# Designing a minibinder for a DUF86 domain-containing protein

The target is a DUF86 domain-containing protein from Cyanophyceae.

Target sequence: MQNNDRDTASLWDMLRAIQHIQEFTSGLTETGYLDSLLIQRAVERELEILGEAARRVSTEFQQAHPEIDWRNTIGLRNVIAHRYDQVDQEIVWRIVVSVLPTLREQLESLIQER

Starting binder: SEKKKFKIVLIEIAAYNLKFLIEELEDAIEELASGEGEDEEEIIEKIEELIKEIKEAIKSLIEIIKAED

The two are predicted to dock like this:
């Protein structure tokens, strides 16, 4: 297994988590998302998976690709960890619509370069 | 306009991460003050790590705010 295979696998895990979120929210409005507990829980779980996969990417790779906001991506689990303290689903929705599409494009580009 | 909205969401994420860490610090301080928790040295080590993480989160937030559009 090449040294980079572990980072590549983590990048794929990140990409798939984003793809799942986008599938779950396809065709929804913000109101539709805010009214669906099932979708909210699924999105929260995928955001945790995304953050954990980002944490597994090597420090060397993260430093080589600063266009990705590694700290905030890894920290997404901390945003979700307050769900017993009433997670703000409006900010989760803004993450889904405003941040994840850019991150997906960045990940797709990185995976293609390998 | 769209780039500004993206930056604002990044600021919101960083602020939520900072808020989470501060709440964890408050809980650790309450545990230390209560005397009911685990070994006092373990709680102090947890507090020190949380303070380090908070410093890094603040630095990250400032960098996002200062970044050029």
């Amino acid at each position: 297994m090449q040294n980079n295979d572990r980072d590549t696998a983590s990048l794929w895990d990140m990409l798939r988590a984003i793809q799942h979120i986008q599938e779950f929210t396809s065709g929804l409005t913000e109101t539709g998302y805010l009214d669906s507990l099932l979708i909210q829980r699924a999105v929260e779980r995928e955001l945790e998976i995304l953050g954990e996969a980002a944490r597994r990417v090597s420090t060397e790779f993260q430093q080589a690709h600063p266009e990705i906001d590694w700290r905030n991506t890894i920290g997404l689990r901390n945003v979700i960890a307050h769900r017993y303290d009433q997670v703000d689903q409006e900010i989760v929705w803004r993450i889904v619509v405003s941040v994840l599409p850019t991150l997906r494009e960045q990940l797709e580009s990185l995976i293609q370069e390998r | 306009s769209e780039k500004k909205k993206f930056k604002i969401v990044l600021i919101e994420i960083a602020a939520y991460n900072l808020k989470f860490l501060i709440e964890e610090l408050e809980d650790a301080i309450e545990e230390l003050a209560s005397g009911e928790g685990e070994d006092e040295e373990e709680i102090i080590e947890k507090i020190e790590e949380l303070i380090k993480e908070i410093k890094e989160a603040i630095k990250s937030l400032i960098e996002i705010i200062k970044a050029e559009d």

All structures and binding outcomes here are computed predictions, and none has been measured in an experiment.

## The contact face of helix 1

The first step changes binder Ala14 to Leu, and the variant underperforms in silico. The starting design remains the template, the best design so far and the one each edit is made on. Ala14 only grazes target Asn72, and with leucine the binder can no longer be placed reliably. Crowding is possible, but there are no trustworthy contacts to confirm it.

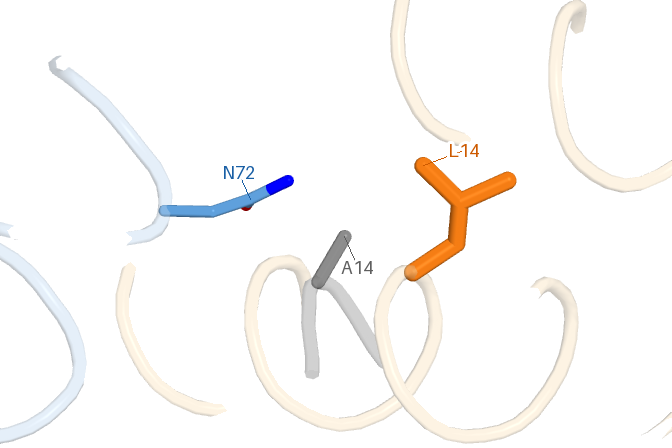
Ala14 to Leu beside target Asn72, with the old side chain gray, the new one orange and the target blue. Each close-up shows one of several predicted models, with close polar atoms joined by dashes; a bond that most other predictions lack is treated as absent in the text.

Changing binder Ile13 to Tyr weakens predicted binding. Isoleucine rests against target Asn72, Leu76 and Ile95, a largely hydrophobic patch, whereas the tyrosine variant has no dependable binding position. One possibility is that tyrosine's hydroxyl finds no partner there.

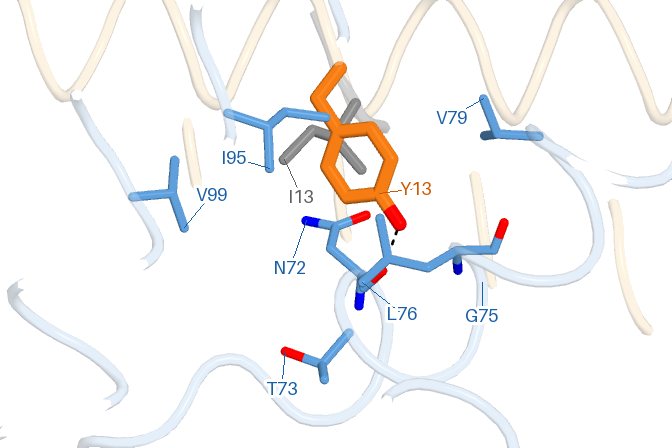
Ile13 to Tyr among target residues including Asn72, Leu76 and Ile95.

Binder Phe20 to Asn is inferior by the score. The phenyl ring lies against target Asn78, and without it the arrangement of the complex becomes uncertain. Small, polar asparagine probably cannot replace the broad packing surface of a ring.

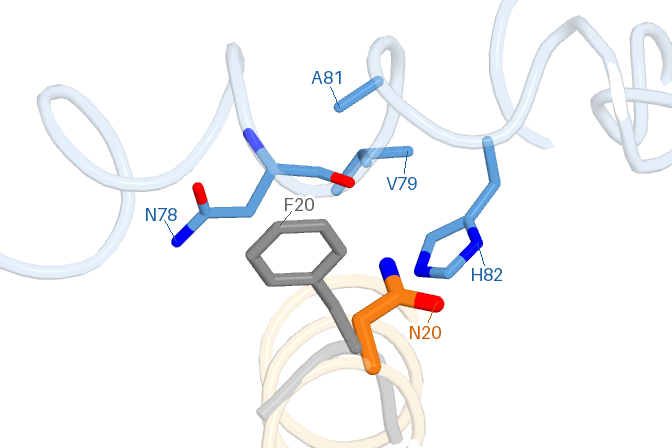
Phe20 to Asn, laid onto the earlier design's pose, with target Asn78, Val79, Ala81 and His82.

The next step, binder Val9 to Ile, underperforms in silico. Valine fits against target Arg94, Ile95 and Val99, while the variant yields no convincing complex. Isoleucine is also branched and hydrophobic, with just one more carbon, so the result suggests a site sensitive to shape.

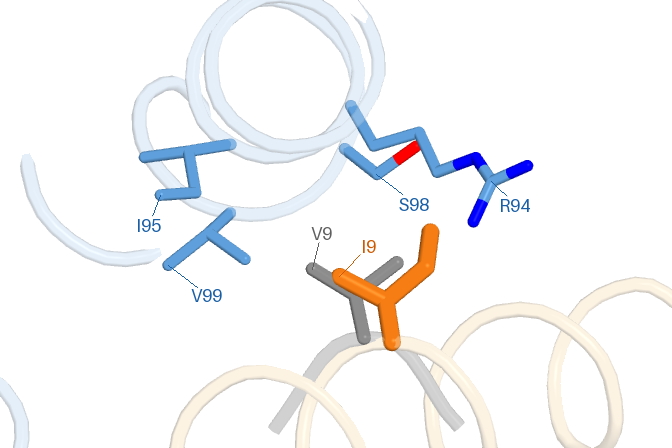
Val9 to Ile with target Arg94, Ile95, Ser98 and Val99.

## Helix 2 and target Arg71

With binder Glu56 to Lys, predicted binding is weaker. Glutamate makes only glancing contact with target Arg71, yet the lysine variant cannot be positioned with confidence. Charges act at a distance, so repulsion between lysine and arginine is a plausible cause.

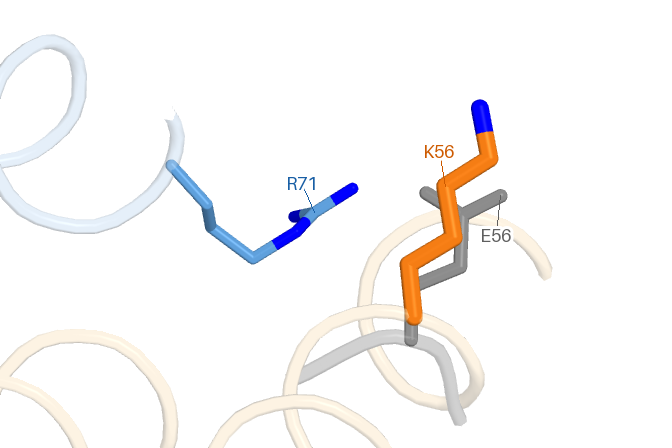
Glu56 to Lys near target Arg71.

Binder Ser60 to His outperforms the template in silico by a wide margin. Serine scarcely reaches target Arg71. Histidine hydrogen-bonds to target Asp69 and lies against Asp69, Arg71 and Asn72. Its ring offers both a flat surface and polar nitrogens, which likely suits this polar patch.

Helix 1 gains contacts too: binder Leu10 forms a backbone hydrogen bond to target Asn72, and binder Glu23 makes a salt bridge with target Arg83 and leans on Tyr84. The benefit may therefore come partly from how the whole binder is seated. His60 is carried forward in the new template.

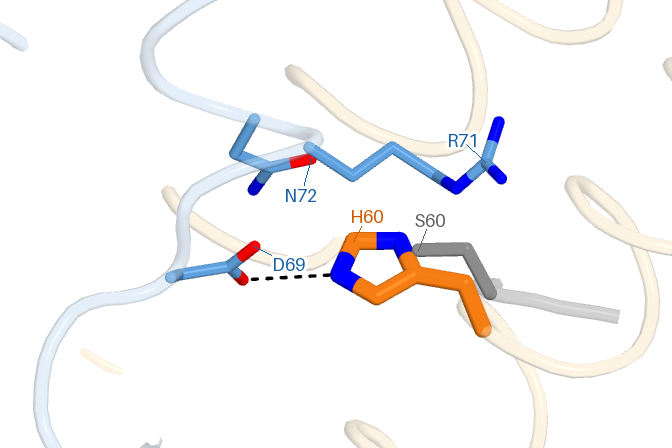
Ser60 to His with target Asp69, Arg71 and Asn72.

## Around the rim of the interface

Binder Phe20 to Tyr leaves predicted binding about the same, so the template keeps phenylalanine. Both rings contact target Asn78 and Arg83, and tyrosine also reaches Ala81. Set beside the asparagine result, this suggests that the ring is the useful feature.

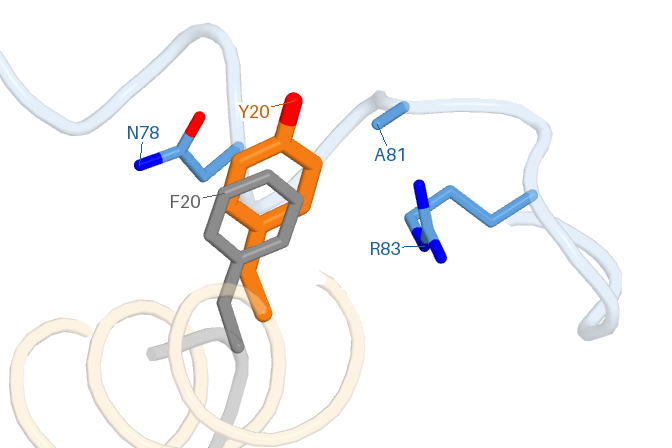
Phe20 to Tyr with target Asn78, Ala81 and Arg83.

Changing binder Glu12 to Leu gives a design that is inferior by the score. Glutamate lies along target Ile91 and forms a salt bridge with Arg94, while leucine hardly meets either. Binder Glu23 also loses a backbone hydrogen bond to target Arg83. Glutamate combines a short hydrocarbon stem with a charged tip, and a purely hydrophobic side chain appears to be a poor substitute.

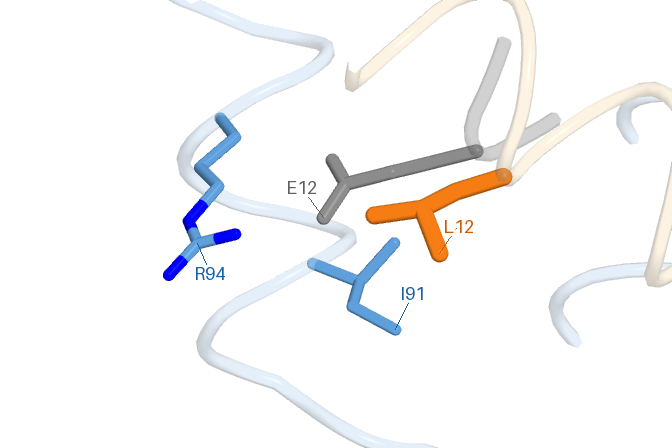
Glu12 to Leu with target Ile91 and Arg94.

Binder Leu10 to Tyr underperforms in silico. The backbone hydrogen bond to target Asn72 survives, the ring adds contact with target Val99, and binder Phe6 now meets target Ser98. These contacts do not explain the decline, a reminder that touching more of the target need not help.

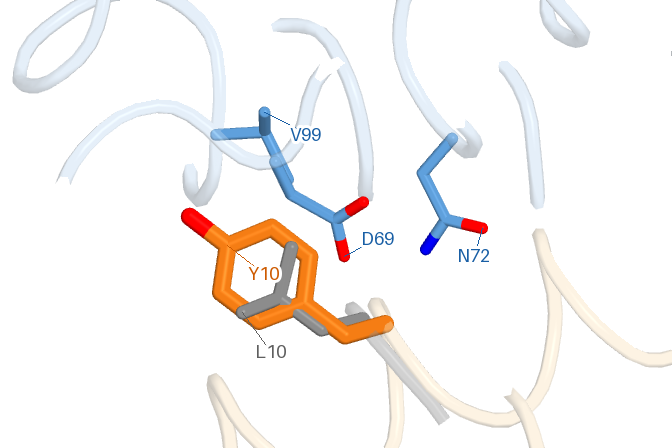
Leu10 to Tyr with target Asp69, Asn72 and Val99.

On helix 2, binder Glu56 to Asp is about level with the template by the score and is not kept. Aspartate forms a salt bridge with target Arg71, which glutamate only brushes. Surface salt bridges compete with water, which may be why this one brings no clear gain.

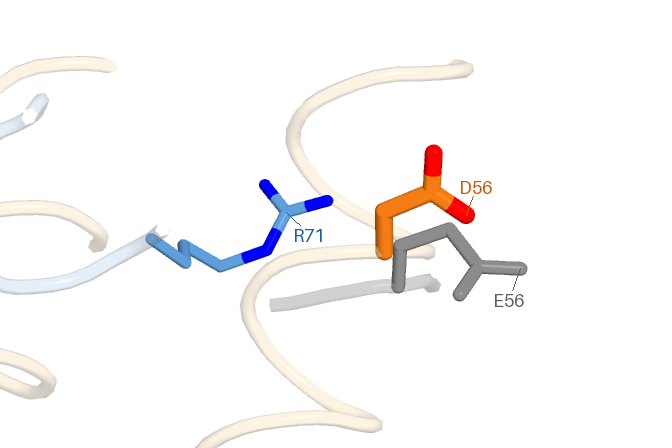
Glu56 to Asp near target Arg71.

Predicted binding hardly moves with binder Leu10 to Val, and leucine stays. Either residue makes the backbone hydrogen bond to target Asn72. That bond needs no particular side chain, which may explain why a smaller aliphatic residue serves as well.

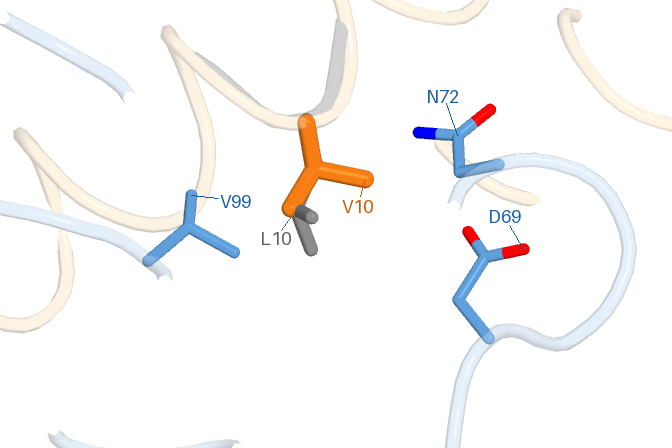
Leu10 to Val with target Asp69, Asn72 and Val99.

## The middle of helix 1 and the flanking charges

Binder Tyr16 to Phe performs much like the template in silico and is not adopted. The ring still contacts target Val79 and now also meets Asn78. Tyrosine's hydroxyl therefore seems dispensable in this template.

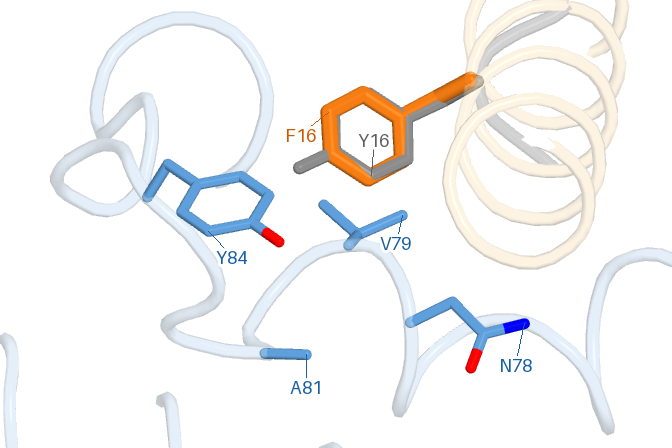
Tyr16 to Phe with target Asn78, Val79, Ala81 and Tyr84.

Binder Ile13 to Trp roughly ties by the score, so isoleucine remains. Tryptophan keeps the contacts with target Asn72, Leu76 and Ile95, extends to Thr73 and Val99, and hydrogen-bonds to the backbone of Asn72.

Nearby, binder Val9 gains contact with target Ser98, binder Tyr16 reaches target Leu76, and binder Glu12 shifts its packing from target Ile91 to Arg94. However, the hydrogen bonds from binder Asn17 and Glu23 to target Asn78 and Arg83, respectively, disappear, so gains and losses may cancel. Bulk alone is an unlikely explanation for the earlier tyrosine result, although that template lacked His60.

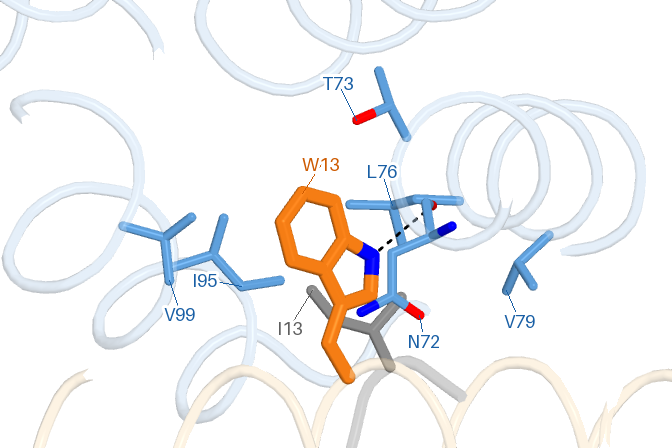
Ile13 to Trp with target Asn72, Thr73, Leu76, Val79, Ile95 and Val99.

With binder Glu56 to Gln, predicted binding is essentially unchanged, and the template stands. Both side chains only skim target Arg71. Since glutamate, aspartate and glutamine fare alike, lysine's earlier cost more likely reflects the added positive charge than the lost negative one.

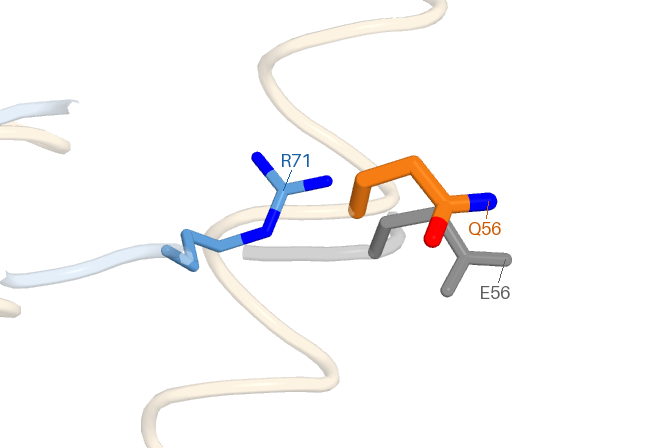
Glu56 to Gln near target Arg71.

Shortening binder Glu12 to Asp weakens predicted binding. Aspartate retains both the contact with target Ile91 and the salt bridge with Arg94. Binder Phe6 gains contact with target Ser98, while binder Glu23 loses its backbone hydrogen bond to target Arg83. The tryptophan variant sheds that bond without a net penalty, so the contacts give no clear cause. Perhaps the shorter acid reaches its partner only with a less favorable geometry.

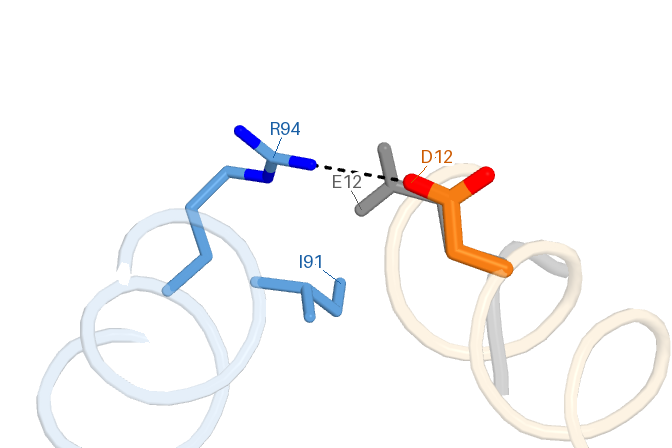
Glu12 to Asp with target Ile91 and Arg94.

Binder Asn17 to Ile is superior by the score. Asparagine sits on target Gly75 and hydrogen-bonds to Asn78. Isoleucine gives up that bond and spreads over target Asn72, Gly75 and Leu76. Glycine leaves a hollow on a helix surface, and a branched hydrophobic side chain plausibly covers this one better.

Binder Val9, Glu12 and Tyr16 also gain packing against target Ser98, Arg94 and Leu76, respectively. In exchange, binder Ile13 loses touch with target Leu76, and binder Glu23 loses its backbone hydrogen bond to target Arg83 and its contact with Tyr84. Ile17 joins His60 in the template.

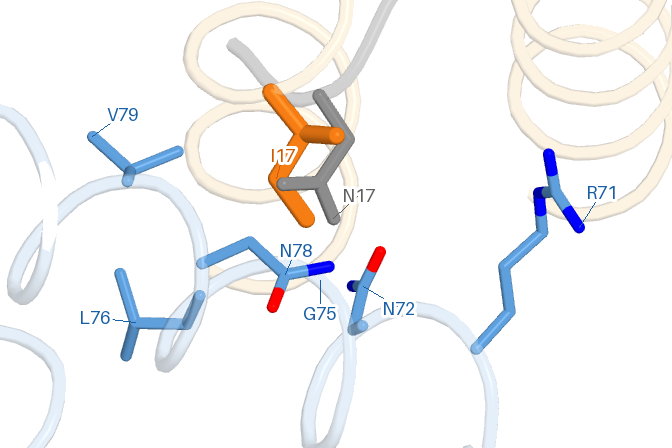
Asn17 to Ile among target residues including Asn72, Gly75, Leu76 and Asn78.

## The outer turns of the helix 1 face

Binder Phe6 to Arg makes little difference in silico and is not carried forward. Both residues lie against target Val99 and Thr102. Arginine's long hydrocarbon stem may supply the surface that the ring provides.

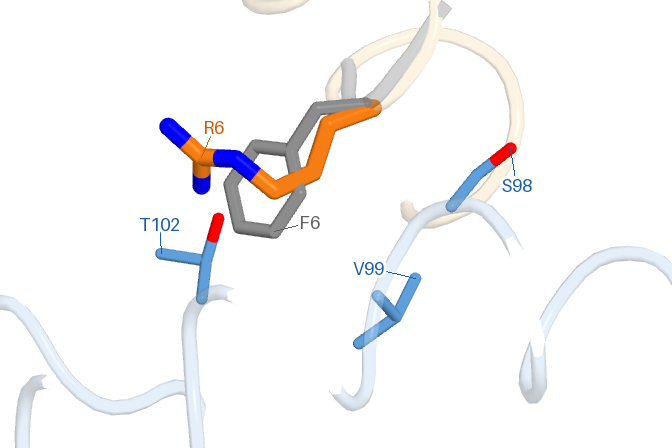
Phe6 to Arg with target Ser98, Val99 and Thr102.

Predicted binding is far weaker with binder Val9 to Asp. In this template, valine nestles among target Arg94, Ile95, Ser98 and Val99. Aspartate stays against Arg94, adding a salt bridge to it and a hydrogen bond to Ser98, but loses the hydrophobic Ile95 and Val99. The new bonds probably cannot repay the lost packing and the cost of drawing a charge out of water.

Binder Glu12 and Tyr16 also lose their packing against target Arg94 and Leu76, respectively. At target Arg71, binder Glu56 gains contact while binder Glu53 loses a backbone hydrogen bond. The template keeps valine.

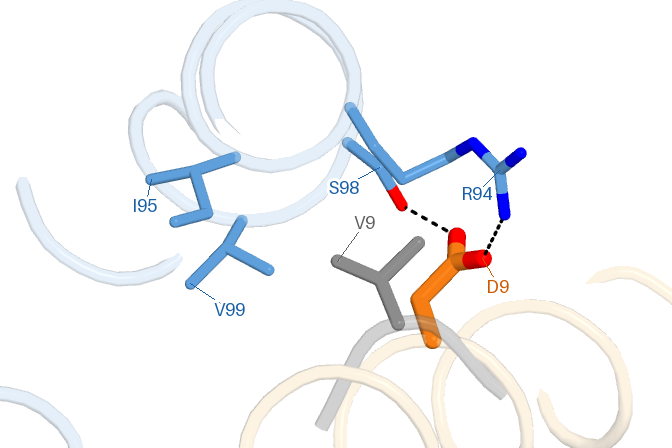
Val9 to Asp with target Arg94, Ile95, Ser98 and Val99.

Binder Phe20 to Tyr, now made alongside Ile17, is on a par with the template by the score and is not kept. Either ring rests against target Asn78, Val79, His82 and Arg83. Tyrosine adds a hydrogen bond to His82, which may merely replace bonds to water.

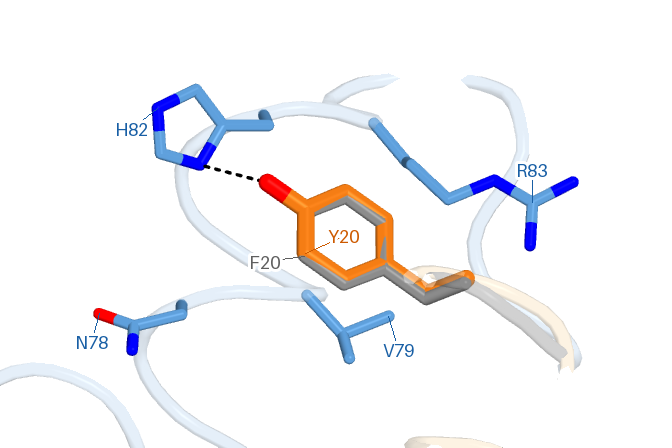
Phe20 to Tyr with target Asn78, Val79, His82 and Arg83.

## The whole interface

The best design carries Ser60 to His and Asn17 to Ile. It far outperforms the starting binder in silico, and its interface is predicted with confidence.

Final binder: SEKKKFKIVLIEIAAYILKFLIEELEDAIEELASGEGEDEEEIIEKIEELIKEIKEAIKHLIEIIKAED

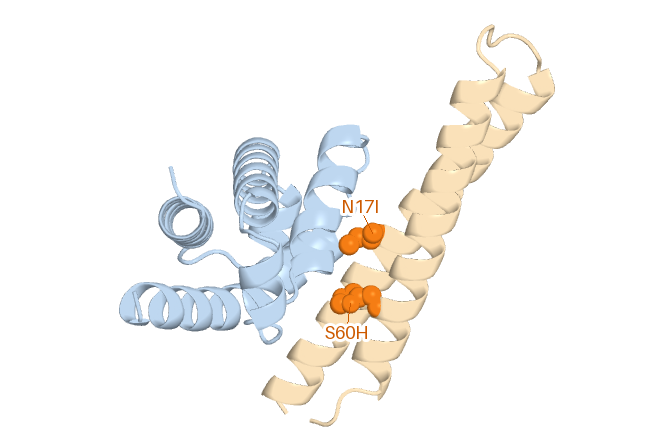
The final complex, with the target pale blue, the binder pale orange and the changed side chains, Ile17 and His60, as orange spheres.

The predictions favor a hydrophobic stripe along binder helix 1. Val9 and Ile13 meet the target helix around Ile95, and Ile17 covers target Gly75 and Leu76. Aromatic rings at binder positions 16 and 20 continue the stripe over target Val79, with phenylalanine and tyrosine about equally acceptable.

Around that stripe, they favor well-placed polar residues: histidine at binder position 60 for target Asp69 and Arg71, and glutamate at binder position 12 for target Arg94. Binder Glu23 and Glu53 also bond to the target, though no edit tests them. Other binder positions are more forgiving, with arginine tolerated at 6, valine at 10, tryptophan at 13, and aspartate or glutamine at 56.

The predictions argue most strongly against aspartate at binder position 9, and also against leucine or aspartate at 12 and tyrosine at 10. On the starting design, at least, they further disfavor isoleucine at 9, tyrosine at 13, leucine at 14, asparagine at 20 and lysine at 56.